# Mutating a helical minibinder against a histidine triad protein

The target is a histidine triad nucleotide-binding protein from Candidatus Paceibacterota, or possibly one domain of it.

Target sequence: MANPAQSSQSAQSDQPTTKKTIFSKIVDGELPATVHYQDDDFMVIDDIQPAAPVHLLIISKRPYASLEEVPLDRVGFHSRLLQLARQMAAKLGIADNYKLVMNVGRQVQQVQHLHLHLLGGWRAKKTARQLDQETEAFVNRSQ

Starting binder, 63 residues: SEAEFWRRLREAMQRVADRREAAGGRDEAAVQQLYDDTVDRMAAEYKELKKRMEAERRRRFGQ

In silico complex, binder last:
Amino acid sequence: MANPAQSSQSAQSDQPTTKKTIFSKIVDGELPATVHYQDDDFMVIDDIQPAAPVHLLIISKRPYASLEEVPLDRVGFHSRLLQLARQMAAKLGIADNYKLVMNVGRQVQQVQHLHLHLLGGWRAKKTARQLDQETEAFVNRSQ
Amino acid sequence: SEAEFWRRLREAMQRVADRREAAGGRDEAAVQQLYDDTVDRMAAEYKELKKRMEAERRRRFGQ
């Protein structure tokens, strides 16, 4: 069985890399973001190209390329991600209607860095179908 | 001038998004390269902005 500790030592983010993602640059302070929350595992920021009146990204501070790279036995990571999404929806006054979207995999992710979209804040009378069409078109167009 | 940087960043990333939409799923490698280049350029510009802001802060408080 491969030793994950050896892999994680080689993945330290303070080393120069050739392909830091935009989210790693934000976490490391190399690009700005409007930060709503952060802890040791997560940072919550505004999406710079919002698809809804409220559009937040919950990003992992560790540069996992996708949800599939998070060890299944990482205690609490997955539950805390969803709990944080709920906390942010409440904080921003959108808890009554919002979407959570996470694309997983190279064919559907434009940034190979784990992030969860939190979208809401619509006040116009739109059907769920109309909102799905608008959200899917934006999220699938590669950010 | 940090607000001006935010506007330029949004505009730069919007241009990448527009190019990606125009490509319609074709030329994904070229669109990804444009994305990466844009992100690197904006990060370099932000680094210089931070240096100027730090130097200005020192002038105000250092007399």

The site centers on target helix residues Ile22 and Lys25, the following loop from Gly29 to Pro32, and a second loop carrying Ile48 and Gln49. Two binder helices lie against it. All structures and binding changes here are a computer model's predictions, not laboratory observations. Each mutant is built on and compared with the baseline, meaning the best design up to that point.

## Ala43Leu

Ala43, on the binder's second helix, rests against target Lys25 and Leu31. Putting leucine here is predicted to be very harmful, and the model can no longer place the binder reliably. Alanine's methyl group already reaches the target, so there is probably too little room for a side chain as long as leucine's.

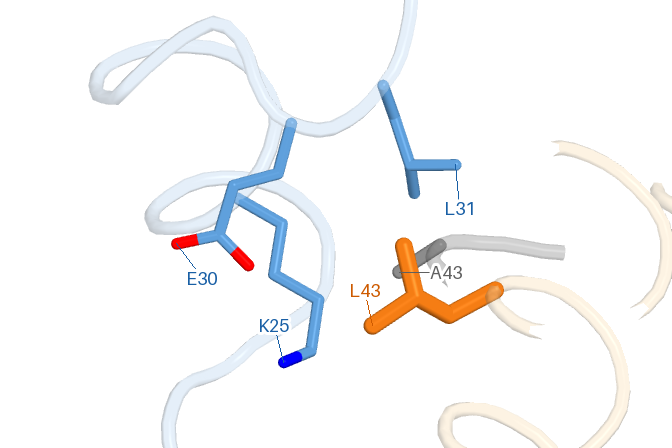
Ala43Leu beside target Lys25, Glu30 and Leu31, with the old side chain gray, the new one orange and target residues blue, as in all close-ups. These views use one predicted model apiece and draw its polar contacts as dashes; only those that persist from model to model count as bonds in the text.

## Phe5Asn + Gln33Pro + Lys50Ala

Binder Phe5 covers target Leu31 and Pro32, Gln33 has no regular partner, and Lys50 hydrogen-bonds to the backbone of target Gly29. Computed binding goes down. The binder docks differently, with Asn5 and Pro33 off the target and Ala50 grazing its Pro32 and Ile48. Losing a nonpolar contact, losing a hydrogen bond and putting proline in a helix could each contribute.

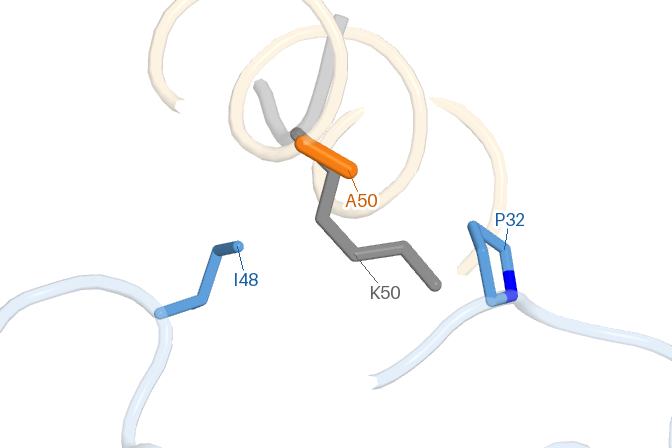
Lys50Ala with target Pro32 and Ile48, the old binder overlaid on the new pose.

## Phe5Asp + Ala17Val + Ala43Val

Besides the contacts of Phe5 and Ala43, this mutant involves binder Ala17, which only brushes target Gln49. The calculation strongly disfavors it and finds no dependable pose. A carboxylate against the nonpolar Leu31 and Pro32 of the target is a plausible cause, though the two valines are not tested separately here.

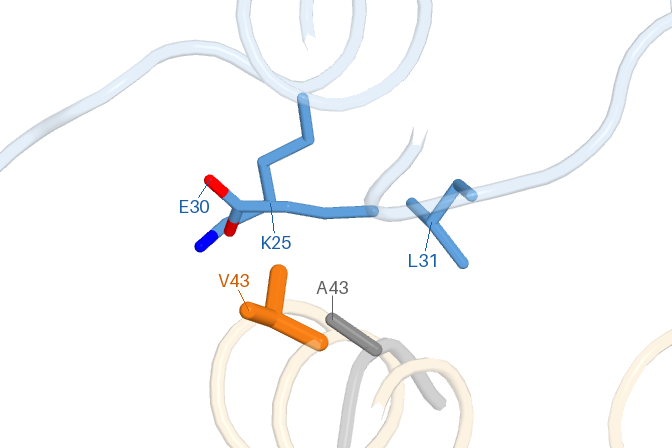
Ala43Val near target Lys25, Glu30 and Leu31, the mutant overlaid on the earlier pose.

## Leu9Phe

Leu9, on the binder's first helix, touches target Pro32. With phenylalanine in its place, predicted affinity rises, and this mutant becomes the baseline.

The ring keeps Pro32 and also reaches target Ile22, Leu31 and Ile48. These residues are separated in sequence but form one nonpolar patch, which a broad aromatic side chain seems to fill better than leucine. That apparently outweighs the contact binder Ala43 loses with target Lys25.

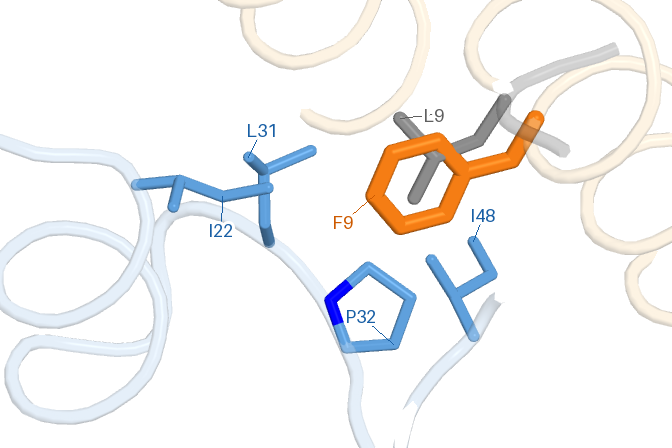
Leu9Phe among target Ile22, Leu31, Pro32 and Ile48.

## Trp6Thr + Arg10Trp + Tyr46Ile

Binder Trp6 lies on target Pro32 and Ala33, Arg10 on Ile48, and Tyr46 along Glu30, Leu31 and Pro32. Predicted affinity falls sharply, leaving the binder's position uncertain. Two rings covering the same loop give way to smaller, beta-branched residues, while a bulky ring arrives at position 10. Any of these could spoil the fit.

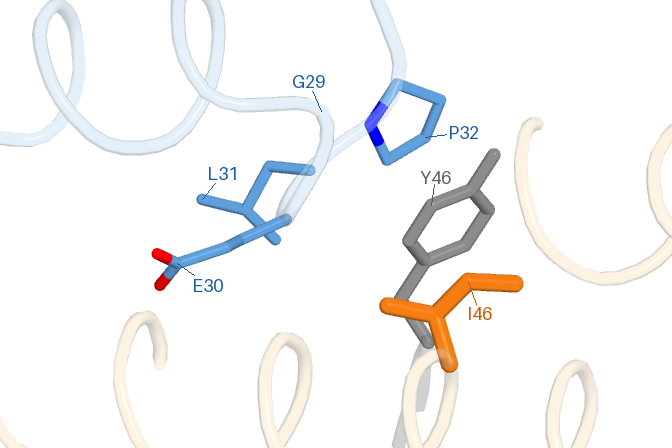
Tyr46Ile alongside target Gly29, Glu30, Leu31 and Pro32.

## Phe9Met + Glu28Asp + Ala29Asp

Binder Phe9 fills the nonpolar patch, while Glu28 and Ala29 make no lasting target contact. This combination is predicted to be harmful.

Met9 holds target Leu31 and Ile48 but lets go of Ile22 and Pro32. Binder Trp6 picks up Ile48, and Met13 loses its backbone hydrogen bond to target Gln49. A slim, flexible chain probably covers the patch less well than a ring, although the aspartates, both off the interface, might also weaken the helix.

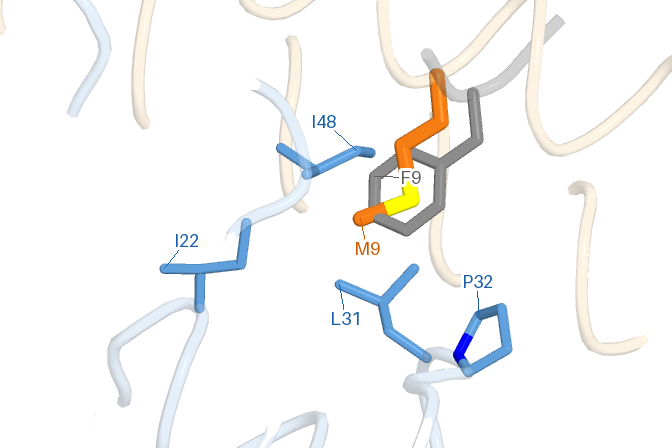
Phe9Met with target Ile22, Leu31, Pro32 and Ile48.

## Lys50Thr

Binder Lys50 donates its hydrogen bond to the backbone of target Gly29. On changing it to threonine, computed binding goes down steeply. The binder takes a different pose, with Thr50 against target Ile48.

Since this is a single mutation, the effect belongs to position 50. Lysine's long chain can deliver an amino group to a backbone carbonyl, and threonine is probably too short to substitute. The bond may help set the binder's alignment.

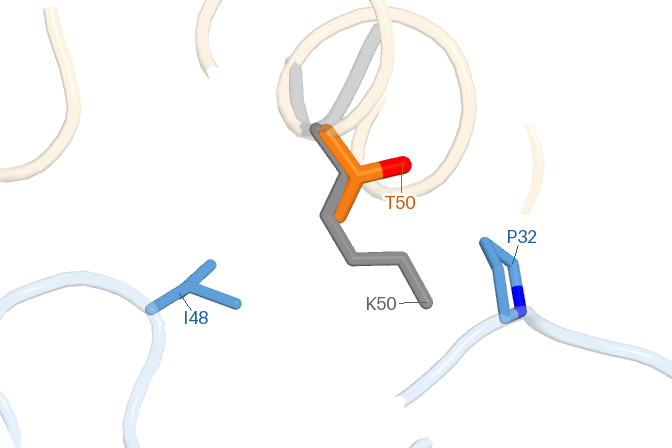
Lys50Thr with target Pro32 and Ile48, the old binder superimposed on the new pose.

## Phe9Val + Met13Leu + Ala43Leu

Binder Phe9 spans the patch, Met13 touches target Ile48 and hydrogen-bonds to Gln49 through a backbone group, and Ala43 meets Leu31. The mutant is heavily disfavored by the calculation, with no trustworthy placement. Ala43Leu was damaging alone, and valine is much smaller than the ring it replaces, so little can be concluded about Met13Leu.

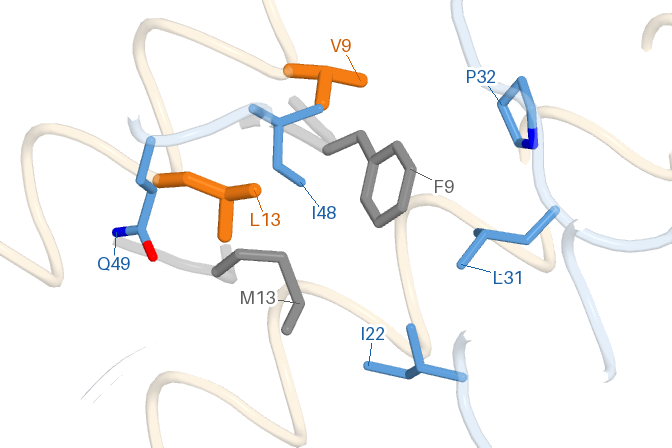
Phe9Val and Met13Leu near target Ile22, Leu31, Pro32, Ile48 and Gln49.

## Trp6Met + Glu21Gln + Val39Ile

Binder Trp6 contacts target Pro32 and Ala33, and Val39 contacts Ile22 and Lys25. Glu21, paired with target Arg141 in the starting design, has no steady partner in this baseline. Computed binding goes up, and all three mutations carry forward into a new baseline.

Met6 keeps only Pro32, Gln21 stays clear of the target, and Ile39 has the same partners as valine. Binder Asp40 loses its salt bridge to target Lys25. Isoleucine's extra carbon may make a snugger fit, but the contacts do not explain the gain, and no one mutation can take the credit.

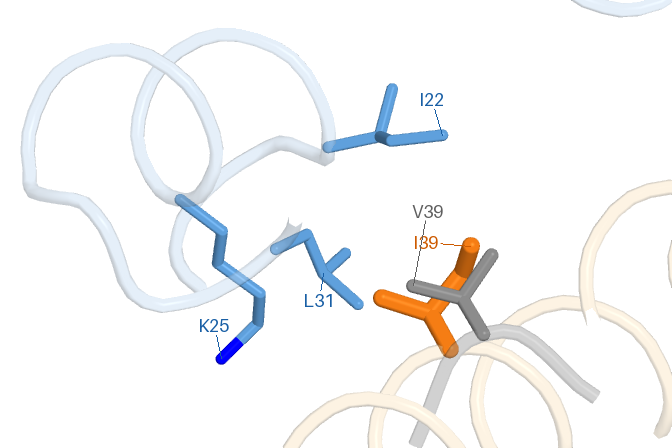
Val39Ile next to target Ile22, Lys25 and Leu31.

## Ala43Val

In this baseline, binder Ala43 touches only target Leu31. Valine is predicted to be harmless but no real improvement, so alanine stays. Val43 adds contact with target Lys25. The position seems to admit a compact branched residue, though not the longer leucine tried on earlier baselines. This also hints that Ala43Val was not the main problem in the mutant containing Phe5Asp.

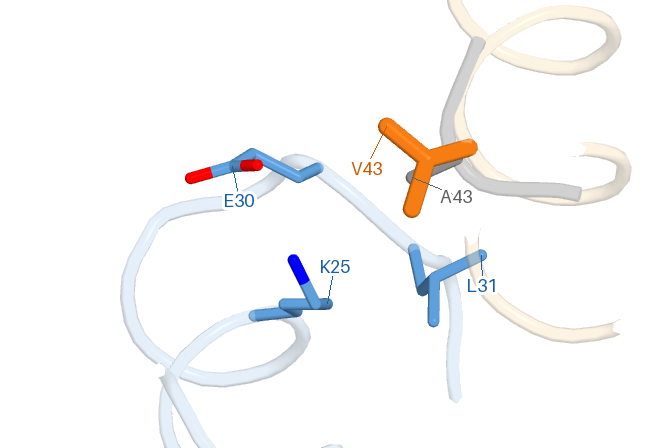
Ala43Val against target Lys25, Glu30 and Leu31.

## Met6Leu

Binder Met6 leans on target Pro32. Predicted affinity is about the same with leucine, and the baseline keeps methionine. Leu6 makes the same contact, suggesting that either medium-sized nonpolar side chain can cover the proline ring.

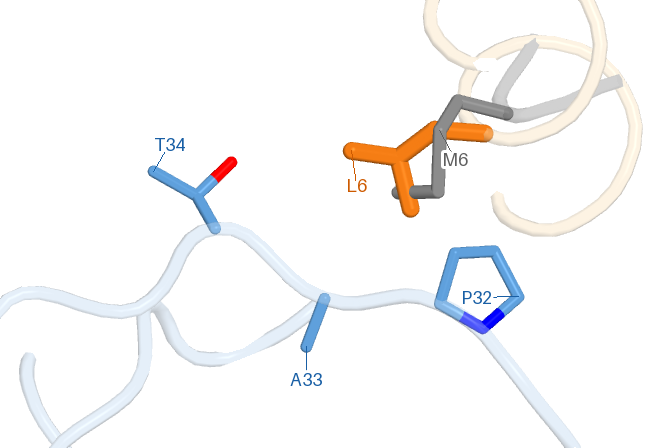
Met6Leu near target Pro32, Ala33 and Thr34.

## Phe9Leu + Arg10Leu + Tyr46Phe

Binder Phe9 occupies the patch, Arg10 lies against target Ile48, and Tyr46 runs along Glu30 to Pro32. Together, the mutations are disfavored by the calculation.

The pose shifts. Leu9 retains only target Ile22 and Leu31, Leu10 touches Ile48 and Gln49, and Phe46 keeps tyrosine's partners. Binder Met13 and Tyr35 gain contacts around target Ile22, but Met13 and Gln14 lose their hydrogen bonds to target Gln49, and Asp40 loses a salt bridge to target Lys19. Undoing the helpful Leu9Phe probably explains part of the drop.

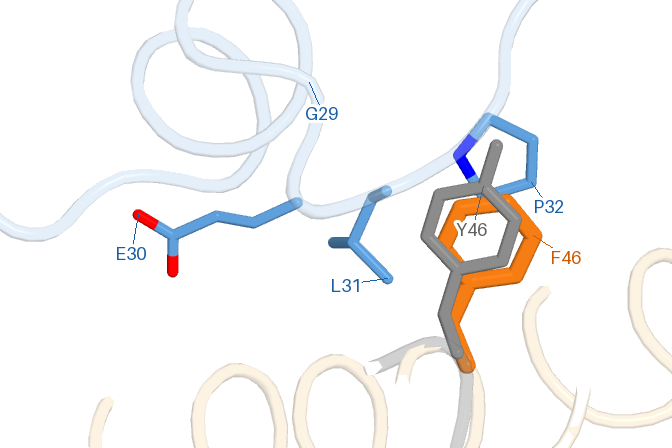
Tyr46Phe beside target Gly29, Glu30, Leu31 and Pro32.

## Glu28Ala

Binder Glu28, on the second helix, has no consistent target partner. Computed binding barely moves with alanine, and the baseline is unchanged. Ala28 makes no steady contact either, so the charge here appears dispensable.

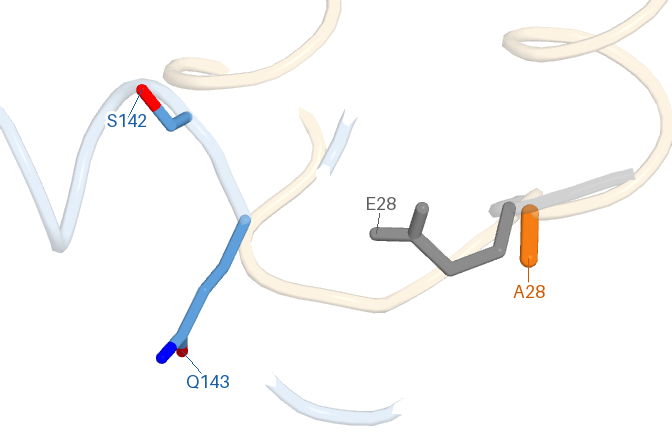
Glu28Ala with target Ser142 and Gln143.

## Met6Asp

This mutation again replaces the binder methionine resting on target Pro32. Predicted affinity falls a long way, and no credible pose emerges. Tryptophan, methionine and leucine all offer the proline a nonpolar surface. Aspartate instead would likely have to shed water from its charge with no compensating partner.

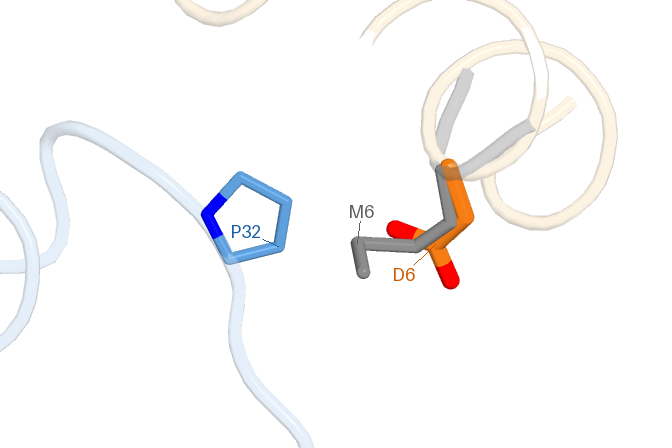
Met6Asp near target Pro32, the mutant overlaid on the earlier pose.

## Arg10Phe + Arg20Glu + Glu28Pro

Of these binder residues, only Arg10 has a steady contact in the baseline, with target Ile48. The set is predicted to be very harmful.

Yet Phe10 touches target Ile48 and Gln49, Glu20 and Pro28 remain off the interface, and binder Asp36 and Asp40 gain salt bridges to target Lys19 and Lys25, respectively. The contacts do not account for the loss. The charge reversal or the proline might disturb the binder itself.

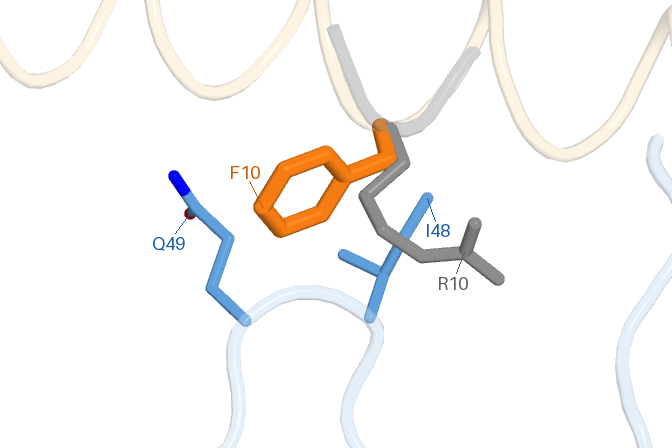
Arg10Phe beside target Ile48 and Gln49.

## Glu28Leu + Tyr35Asp + Ala43Lys

Binder Glu28 is free of the target, Tyr35 skims target Ile22 and Val111, and Ala43 sits against Leu31. Computed binding goes down drastically, and the docking becomes unreliable. Lysine may be too long for position 43 and would bring positive charge near target Lys25. Asp35, a charge beside nonpolar residues, is another suspect.

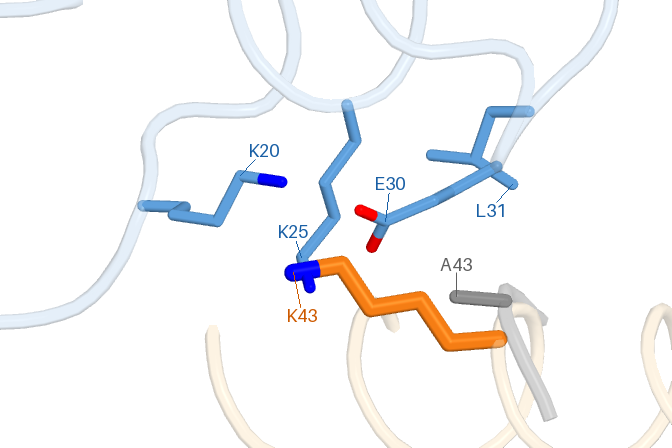
Ala43Lys near target Lys20, Lys25, Glu30 and Leu31, the mutant superimposed on the earlier pose.

## Arg20Gln + Gln32Leu + Lys50Phe

Binder Arg20 and Gln32 lack regular partners, while Lys50 bonds to the backbone of target Gly29. Predicted affinity falls. The binder settles in another pose, with Phe50 on target Pro32 and Ala33 and the other two positions still out of contact. Phenylalanine's side chain cannot donate lysine's hydrogen bond, which is the likeliest reason.

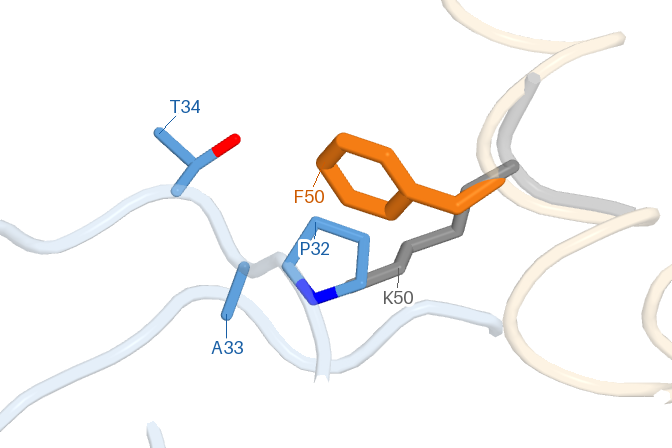
Lys50Phe with target Pro32, Ala33 and Thr34, the old binder overlaid on the new pose.

## Phe9Leu + Glu28Asp + Lys50Leu

Binder Phe9 covers the patch, Glu28 has no partner, and Lys50 holds the backbone of target Gly29. The calculation disfavors this mutant by a wide margin. In a changed pose, Leu9 only grazes target Val111, Leu50 lies on target Pro32 and Ile48, and Asp28 remains unengaged. Removing both the ring and the hydrogen bond plausibly leaves too little to maintain the original alignment.

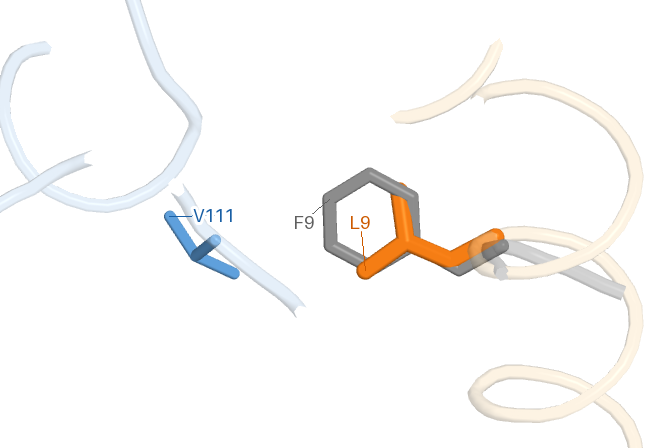
Phe9Leu with target Val111, the old binder superimposed on the new pose.

## What the predictions favor for this target

The best design is Trp6Met + Leu9Phe + Glu21Gln + Val39Ile. Its predicted binding is far better than the starting binder's, and its interface is modelled with confidence.

Final binder: SEAEFMRRFREAMQRVADRRQAAGGRDEAAVQQLYDDTIDRMAAEYKELKKRMEAERRRRFGQ

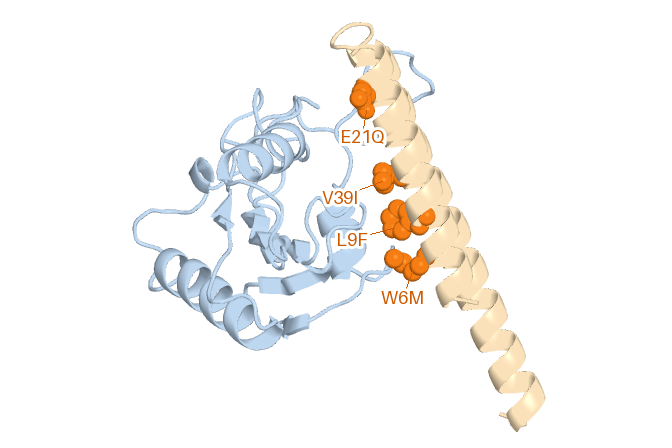
The final complex, with the target pale blue, the binder pale orange and side chains that differ from the start as orange spheres.

The predictions favor covering the target's nonpolar patch of Ile22, Leu31, Pro32 and Ile48, with phenylalanine the best residue tried at binder position 9. Position 6 suits a nonpolar side chain such as methionine or leucine over target Pro32, and position 43 a small one, alanine or valine, against target Leu31. Binder Phe5, Arg10, Met13, Ile39 and Tyr46 complete the cover, though none was changed alone.

Among polar contacts, binder Lys50 to the backbone of target Gly29 has the best support, since every mutant replacing it changes pose and lowers predicted affinity. The final model also has binder Met13 and Gln14 hydrogen-bonding to target Gln49, and Asp40 paired with target Lys19.

The calculations argue against negative charge over target Pro32, long side chains at binder position 43, a smaller residue at position 9, and giving up Lys50. Extra contacts or salt bridges alone do not guarantee better computed binding.